The target was the putative HAD-hydrolase yfnB from Lachnospiraceae, possibly a single domain of it.

Target sequence: MCQLYQTSLGEDCTPIHDALRVCSILHERGYKVSIITNGRSTTQHSRLSHSELTPMISDLFISEELGCQKPKKEFFDAVFSKLQISVSKALVIGDSLTSDIIGGIQYGIDTCWFNPNGSDNTMSQAPTYEIKQLSELLSIL

Starting antibody Fv (H: heavy, L: light, each numbered sequentially; target residues carry no prefix): VH: EVQLVESGGGLVQPGGSLRLSCAASGFSLSDYGMSWVRQAPGKGLEWVSVIISSDRTKYADSVKGRFTISRHNSKNTLYLQMNSLRAEDTAVYYCARLQKGRLVWGQGTTVTVSS VL: DIVMTQSPSFLSASVGDRVTITCRASQGDRHLRVAWYQQKPGKAPKLLIYANDELASGVPSRFSGSGSGTEFTLTISSLQPEDFATYYCQQGHKPFIMTFGQGTKLEIK

In silico complex, binder last:
């Protein structure tokens, strides 16, 4: 069983293009989708409760509730303790090089950098995948 | 049942054009990457082009600028427009579905570029 | 582009033999994923192995894959008459550009 982590929600009130369709197809393919975020608990629960993504999201991991944040090892320890899956069965998807991607790389998780604007990778390390639209995951997964 | 049926191959003179079609059934073409792969007589497999589910495209250097991959999602059909054809483009052309780095293949259509 | 080099290019073997075909990538890391295809004359290639070592549905268990980094192998543990074919390795997970090895033709000894 493979699990996907999506940490980018774009701006506070706007869902990322095509997110619902992509999550639905990945669910049909047998993937579980969870959210990992460094946001505040009340804000993130409010966003998810008003989102059409709610039925597609298996878990929500919020740094404020966990007492630690991305990219720290302790954050990912807490996530994988809850999920009870091998690190090799997971993919971290996010737009933040300094929290999502470096955190995933350092923890040993495959990473997918969501880079819709075509920004340069400023790190010495490369993500496993780079995508400009979420629908590109349908060719990877 | 996943099926890919290529058509549109034939004999064409150098410098000519041809459009290949690949009719897909058993899946939605927009939910996958799609690729063309060719095989010259007696030779190995050569990747030609890919269109991924976001409609972003990539091409082998040998065809860049001459070939265009496209698709029509409501017809569930993949296309390869081949222009400025050369003798070295002679091959069987396979349509293939891409997922997780692997291909599921059609049966191929033959393109012959000859005077 | 990642160049995939197969060895050997030609292999002669008998029914019942164990054979190993190697595919070497010109560059790679722990995330490089390789697929293996079987092709018989006049037919489209058929997927055998994906993600380095995962057996495709309906493929006999005598086929197996292994490897990581830059070196990958396809093994047939006990050759059967229907296994005489040409075999190709392929990479294509980054950045959606695919490359194939040159092929290994497996013939009856």
């Amino acid at each position: 069983m493979c699990q996907l982590y999506q940490t980018s929600l774009g701006e506070d009130c706007t869902p990322i293009h095509d997110a619902l369709r992509v999550c639905s197809i990945l669910h049909e393919r047998g993937y579980k989708v969870s959210i990992i975020t460094n946001g505040r608990s009340t804000t993130q629960h409010s966003r998810l409760s008003h989102s059409e993504l709610t039925p597609m999201i298996s878990d929500l991991f919020i740094s404020e509730e966990l007492g630690c944040q991305k990219p720290k090892k302790e954050f990912f320890d807490a996530v994988f303790s809850k999920l009870q899956i091998s690190v090799s069965k997971a993919l971290v998807i996010g737009d933040s090089l300094t929290s999502d991607i470096i955190g995933g790389i350092q923890y040993g998780i495959d990473t997918c950098w969501f880079n819709p604007n075509g920004s340069d990778n400023t790190m010495s390390q490369a993500p496993t995948y780079e995508i400009k639209q979420l629908s590109e995951l349908l060719s990877i997964l | 049942e996943v099926q890919l049926v290529e058509s549109g191959g034939g004999l064409v003179q150098p410098g000519g054009s041809l459009r290949l079609s690949c009719a897909a059934s058993g899946f939605s073409l927009s939910d996958y990457g799609m690729s063309w792969v060719r095989q010259a007589p007696g030779k190995g497999l050569e990747w030609v082009s890919v269109i991924i589910s976001s409609d972003r495209t990539k091409y082998a250097d040998s065809v860049k600028g001459r070939f265009t991959i496209s698709r029509h999602n409501s017809k569930n059909t993949l296309y390869l427009q081949m222009n400025s054809l050369r003798a070295e483009d002679t091959a069987v052309y396979y349509c293939a579905r891409l997922q997780k780095g692997r291909l599921v293949w059609g049966q191929g259509t033959t393109v012959t570029v000859s005077s | 582009d990642i160049v995939m080099t197969q060895s050997p290019s030609f292999l002669s073997a008998s029914v019942g033999d164990r054979v190993t075909i190697t595919c070497r990538a010109s560059q790679g890391d722990r995330h490089l994923r390789v697929a293996w295809y079987q092709q018989k004359p006049g037919k489209a290639p058929k997927l055998l192995i994906y993600a380095n070592d995962e057996l495709a549905s309906g493929v006999p268990s005598r086929f197996s894959g292994s490897g990581s980094g830059t070196e990958f192998t396809l093994t047939i543990s006990s050759l059967q008459p229907e296994d005489f074919a040409t075999y190709y390795c392929q990479q294509g997970h980054k950045p959606f550009i695919m490359t194939f090895g040159q092929g290994t033709k497996l013939e009856i000894k």

All structures and binding effects here came from prediction, not from laboratory measurement.

Step 1. Scoring H:S53D/H:K100L suggested much poorer binding than the start. In CDR-H2, H:S53 had hydrogen-bonded to S139 and the S135 backbone. In CDR-H3, H:K100 had made a backbone hydrogen bond with S139 and packed against L141. The variant could not be placed reliably on the target, so neither substitution could be singled out.

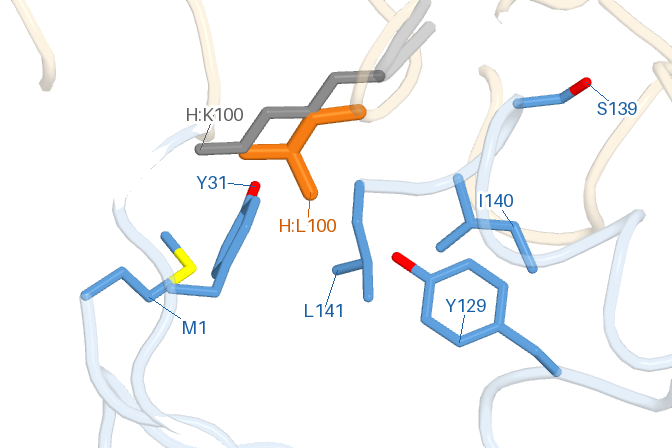
H:K100L near target S139, I140 and L141, with the old side chain gray, the new one orange and target residues blue. The close-ups each come from a single predicted structure, whose polar contacts are dashed; a bond that most other predictions lack is treated as absent in the text.

Step 2. H:K100V was evaluated alone, and the predicted effect was unfavorable. Valine still packed against L141, while the backbone hydrogen bond moved from S139 to I140. The contacts did not clearly explain the decline, though lysine's length or charge may have mattered.

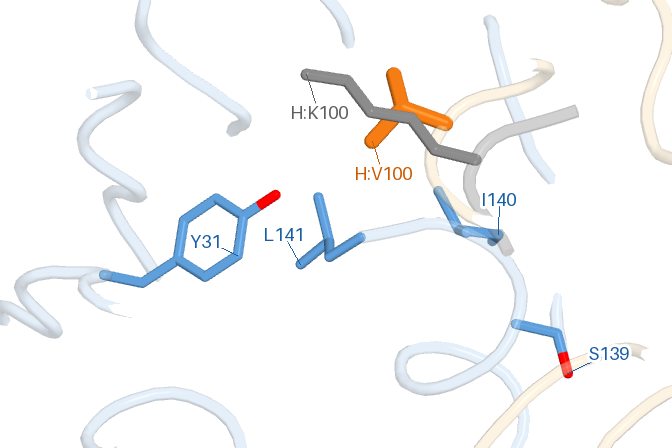
H:K100V with target Y31, S139, I140 and L141.

Step 3. L:P95T raised predicted affinity and was carried forward. Neither residue at this CDR-L3 position made lasting contact with the target. Elsewhere, H:S53 gained a hydrogen bond to the S139 backbone and L:H31 stopped packing against D110. Removing proline's backbone constraint may have let the loop settle differently.

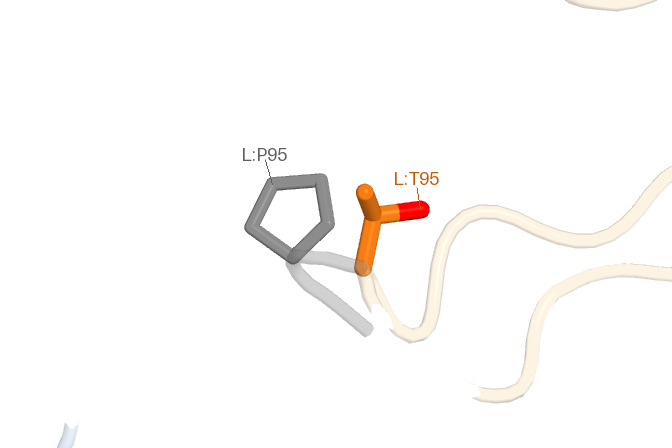
L:P95T, with no target residue near enough to draw.

Step 4. H:S54K/H:R56Y rendered the modelled binder about as sticky as the best design so far and was not kept. H:K54 lost serine's packing against Q133 and E136 and its hydrogen bond to E136. H:Y56 still lay against E136 but could not form arginine's salt bridge. Nearby, H:S53 traded bonds to S135 and S139 for one to Q133. Why these losses cost so little was unclear.

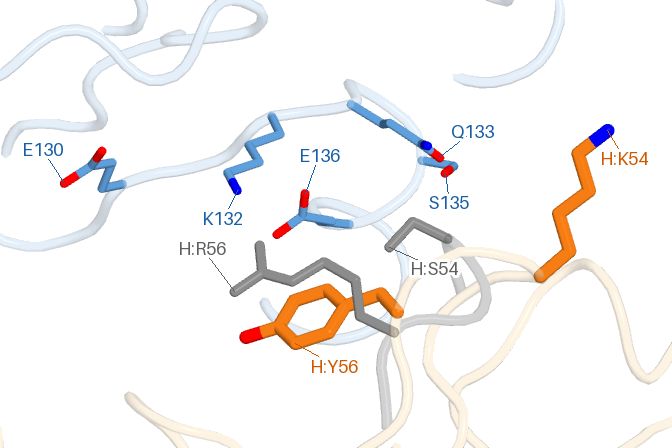
H:S54K/H:R56Y with target K132, Q133, S135 and E136.

Step 5. H:S30G left the predicted hold on the target about as it was, and serine stayed. This CDR-H1 residue had only grazed R21 and L138, and glycine still grazed R21, so there was apparently little to lose.

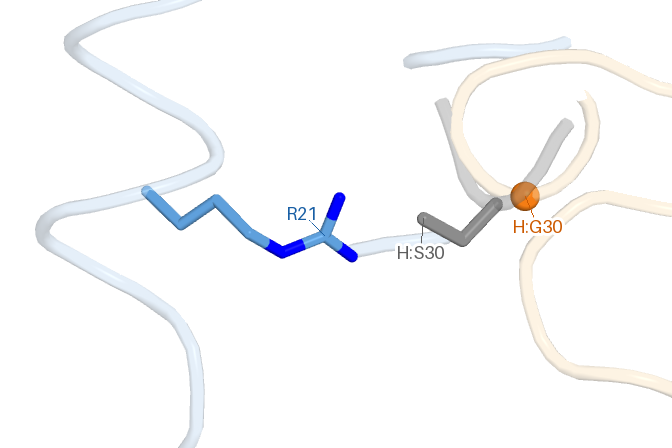
H:S30G with target R21.

Step 6. Scoring H:D31G suggested much poorer binding. The CDR-H1 aspartate had formed a salt bridge with R21 and packed against I25, both on a target helix. Glycine retained only the backbone hydrogen bond to R29. An acidic side chain evidently suited this arginine-bearing surface, although glycine's flexibility may have added to the loss.

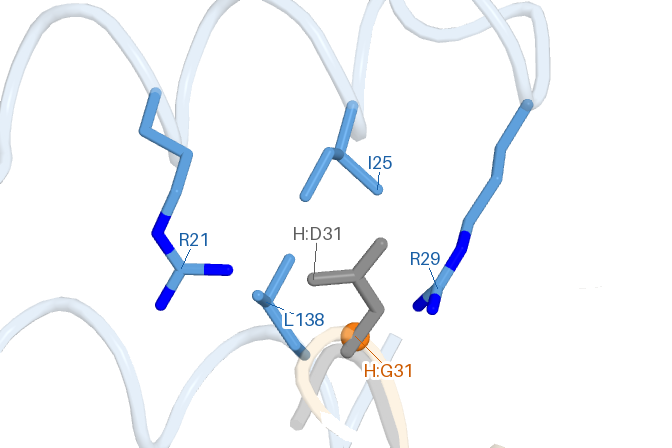
H:D31G with target R21, I25, R29 and L138.

Step 7. H:Y32I was evaluated next, and the prediction was strongly unfavorable. Tyrosine had packed against R29, whereas isoleucine merely brushed R29, L138 and S139. The H:K100 backbone bond to S139 also disappeared. A flat aromatic ring can lie along an arginine, which a short, branched side chain probably could not reproduce.

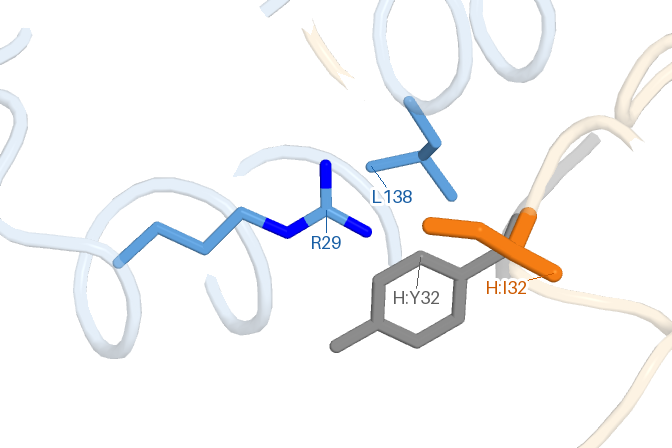
H:Y32I with target R29 and L138.

Step 8. H:Y32D sharply lowered predicted affinity. No reliable bound arrangement emerged, so the new contacts could not be read. Aspartate could in principle have paired with R29, but together with the isoleucine result, this suggested that the position needed the ring more than a complementary charge.

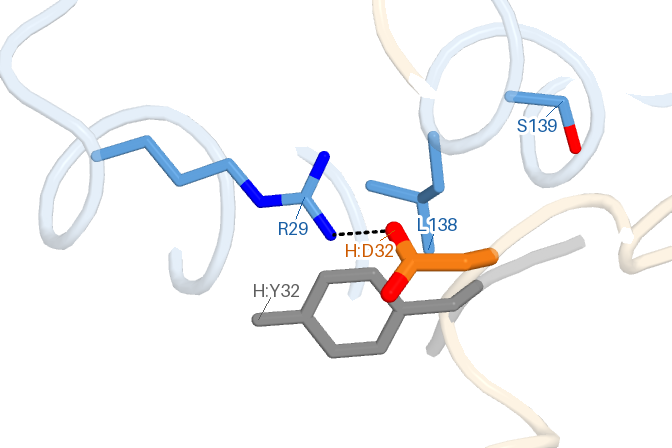
H:Y32D with target R29, L138 and S139.

Step 9. H:K100M/H:G101L rendered the binder less sticky in the model. Methionine kept the L141 packing, lost that against I140, and shifted the backbone bond from S139 to I140. H:L101 only skimmed Y129 and S139, where glycine had made no lasting contact, and L:H93 came away from Y129. Either the lost charge or the added bulk in CDR-H3 could have been responsible.

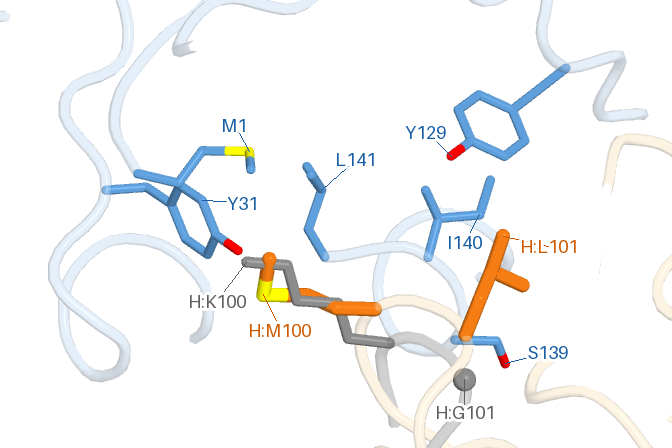
H:K100M/H:G101L with target Y129, S139, I140 and L141.

Step 10. L:H31N/L:K94G left the predicted hold tighter, and both substitutions were adopted. In CDR-L1, asparagine kept histidine's packing against T128 but lost its hydrogen bond to D110. In CDR-L3, lysine had just grazed T128 and Y129, and glycine grazed E130 too. H:R56 gained packing against K132, while H:Q99 lost it against R29. The H:K100 backbone bond moved from S139 to I140, so that shift was not in itself a sign of decline. The gain may have come from a small repositioning of the binder.

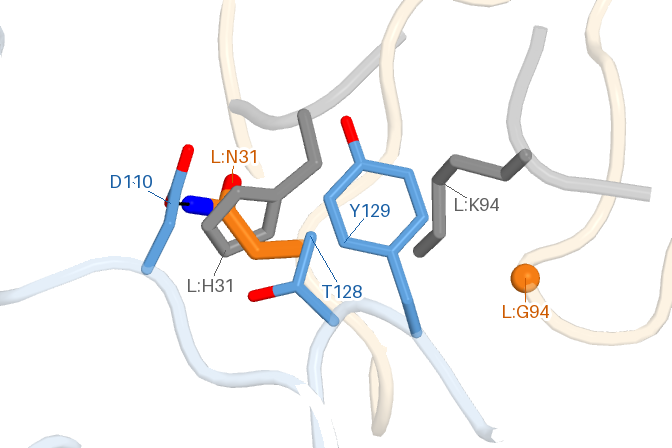
L:H31N/L:K94G with target D110, T128 and Y129.

Step 11. Scoring H:I52L/H:K100R/H:L103V suggested better binding, and all three were carried forward. In CDR-H2, leucine packed against E136 as isoleucine had. H:R100 kept the backbone bond to I140 but no longer packed against L141, and H:103 had no lasting target contact with either side chain. These contacts did not account for the gain. Arginine did preserve the positive charge missing from the poorer H:100 variants, but its contribution was not isolated.

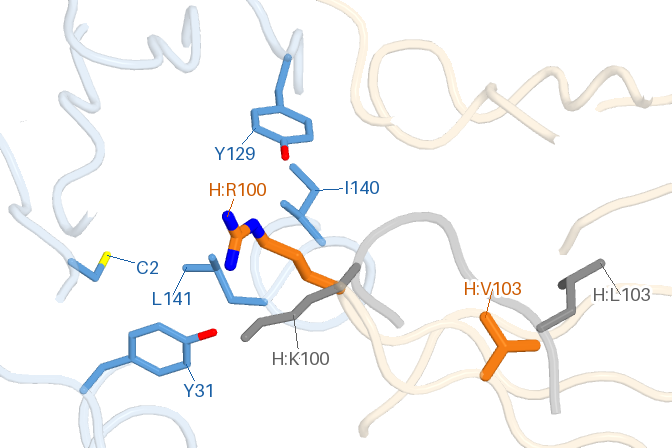
H:K100R/H:L103V with target Y129, I140 and L141.

Step 12. H:L52P was evaluated against this new best design, and the predicted effect was unfavorable. Leucine's packing against E136 dwindled to glancing contact with E136 and S139. Hydrogen bonds were lost from H:S53 to S135, H:Q99 to L141 and L:G94 to E130, all involving target backbone. H:S53 packed against S135 instead, and L:N31 gained bonds to P127 and T128. Proline may have distorted CDR-H2 and shifted the whole interface.

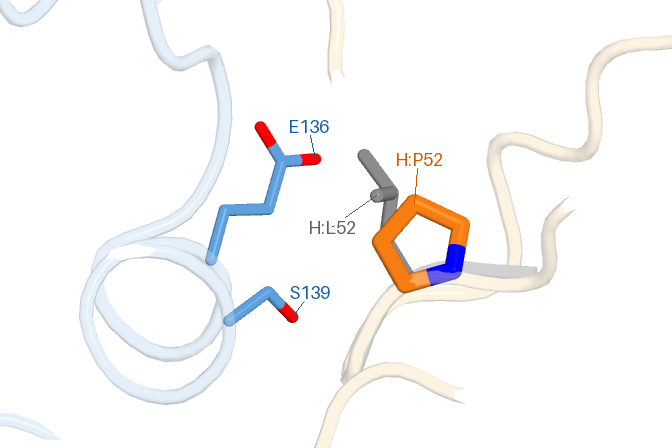
H:L52P with target E136 and S139.

Step 13. H:S30D/L:H93Y kept predicted affinity roughly unchanged and was set aside. Neither original residue had lasting target contact in the best design so far. Aspartate only brushed R21, while the CDR-L3 tyrosine packed against Y129 and I140 and hydrogen-bonded to the I140 backbone. The added contacts brought no evident net benefit.

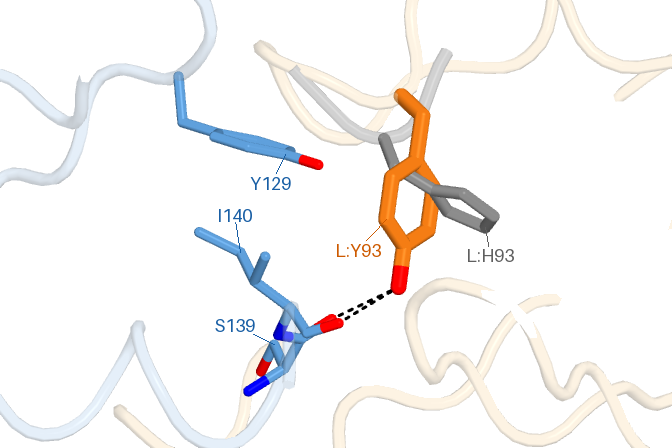
L:H93Y with target Y129, S139 and I140.

Step 14. H:Q99N/L:E54D/L:G94A rendered the modelled binder less sticky. H:Q99 had packed against L141 and hydrogen-bonded to its backbone, but asparagine, one methylene shorter, made only faint contacts. In CDR-L2, L:D54 retained glutamate's salt bridge with K89. L:A94 packed against Y129 but lost glycine's backbone bond with E130. Either lost hydrogen bond could have contributed.

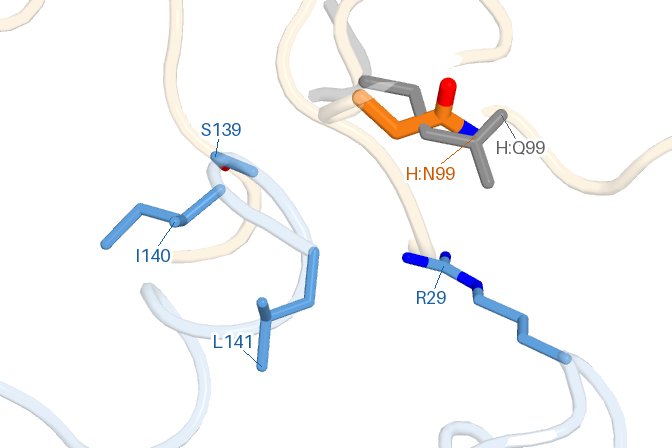
H:Q99N with target R29, S139, I140 and L141.

Step 15. L:D29V/L:F96Y left the predicted hold looser. The CDR-L1 aspartate had only grazed A126, and valine made no lasting contact. In CDR-L3, phenylalanine had packed against I131, S139 and I140. Tyrosine kept only I140 of these and hydrogen-bonded to the E130 backbone, while L:G94 lost its own bond there. New contacts from L:R30 to I105 and L:H93 to T128 did not compensate. The hydroxyl may have drawn the ring away from a largely nonpolar patch, though it was not tested alone.

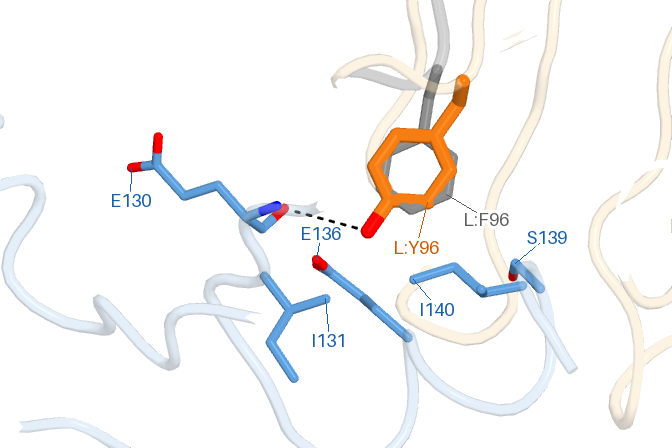
L:F96Y with target E130, I131, S139 and I140.

The best design overall came from step 11 and carried H:I52L/H:K100R/H:L103V and L:H31N/L:K94G/L:P95T. It was predicted to bind far better than the start, with a confidently modelled interface.

Final sequence: VH: EVQLVESGGGLVQPGGSLRLSCAASGFSLSDYGMSWVRQAPGKGLEWVSVILSSDRTKYADSVKGRFTISRHNSKNTLYLQMNSLRAEDTAVYYCARLQRGRVVWGQGTTVTVSS VL: DIVMTQSPSFLSASVGDRVTITCRASQGDRNLRVAWYQQKPGKAPKLLIYANDELASGVPSRFSGSGSGTEFTLTISSLQPEDFATYYCQQGHGTFIMTFGQGTKLEIK

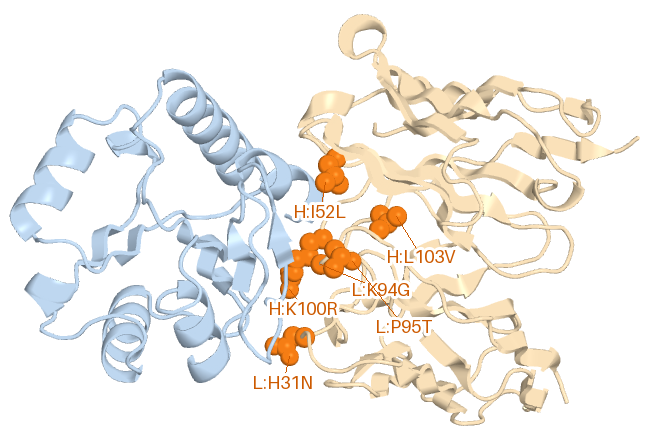
The final complex, with the target pale blue, the binder pale orange and side chains that differ from the start as orange spheres.

The predictions most clearly favored an acidic H:D31 facing R21 and an aromatic H:Y32 against R29. Along the target's C-terminal stretch, the favored design had a small, polar H:S53 bonding to S135 and S139, the H:G33 backbone bonding to S139, and an aliphatic H:L52 against E136. Substitutions made in combination pointed more tentatively to a long, basic residue at H:100, glutamine's reach from H:99 to L141, glycine at L:94 beside E130, and a nonpolar ring at L:96 against I131 and I140. Threonine was preferred to proline at L:95 despite lacking direct contact. Salt bridges from L:R33 to D110 and L:E54 to K89 completed the interface, though neither was tested by removal.

The predictions disfavored removing the H:31 side chain, replacing the H:32 ring, and placing proline at H:52 or valine at H:100. Every variant with a hydrophobic residue at H:100 was expected to bind worse. H:30 and the H:54/H:56 pair tolerated the changes tried, and extra contacts alone did not ensure better predicted binding.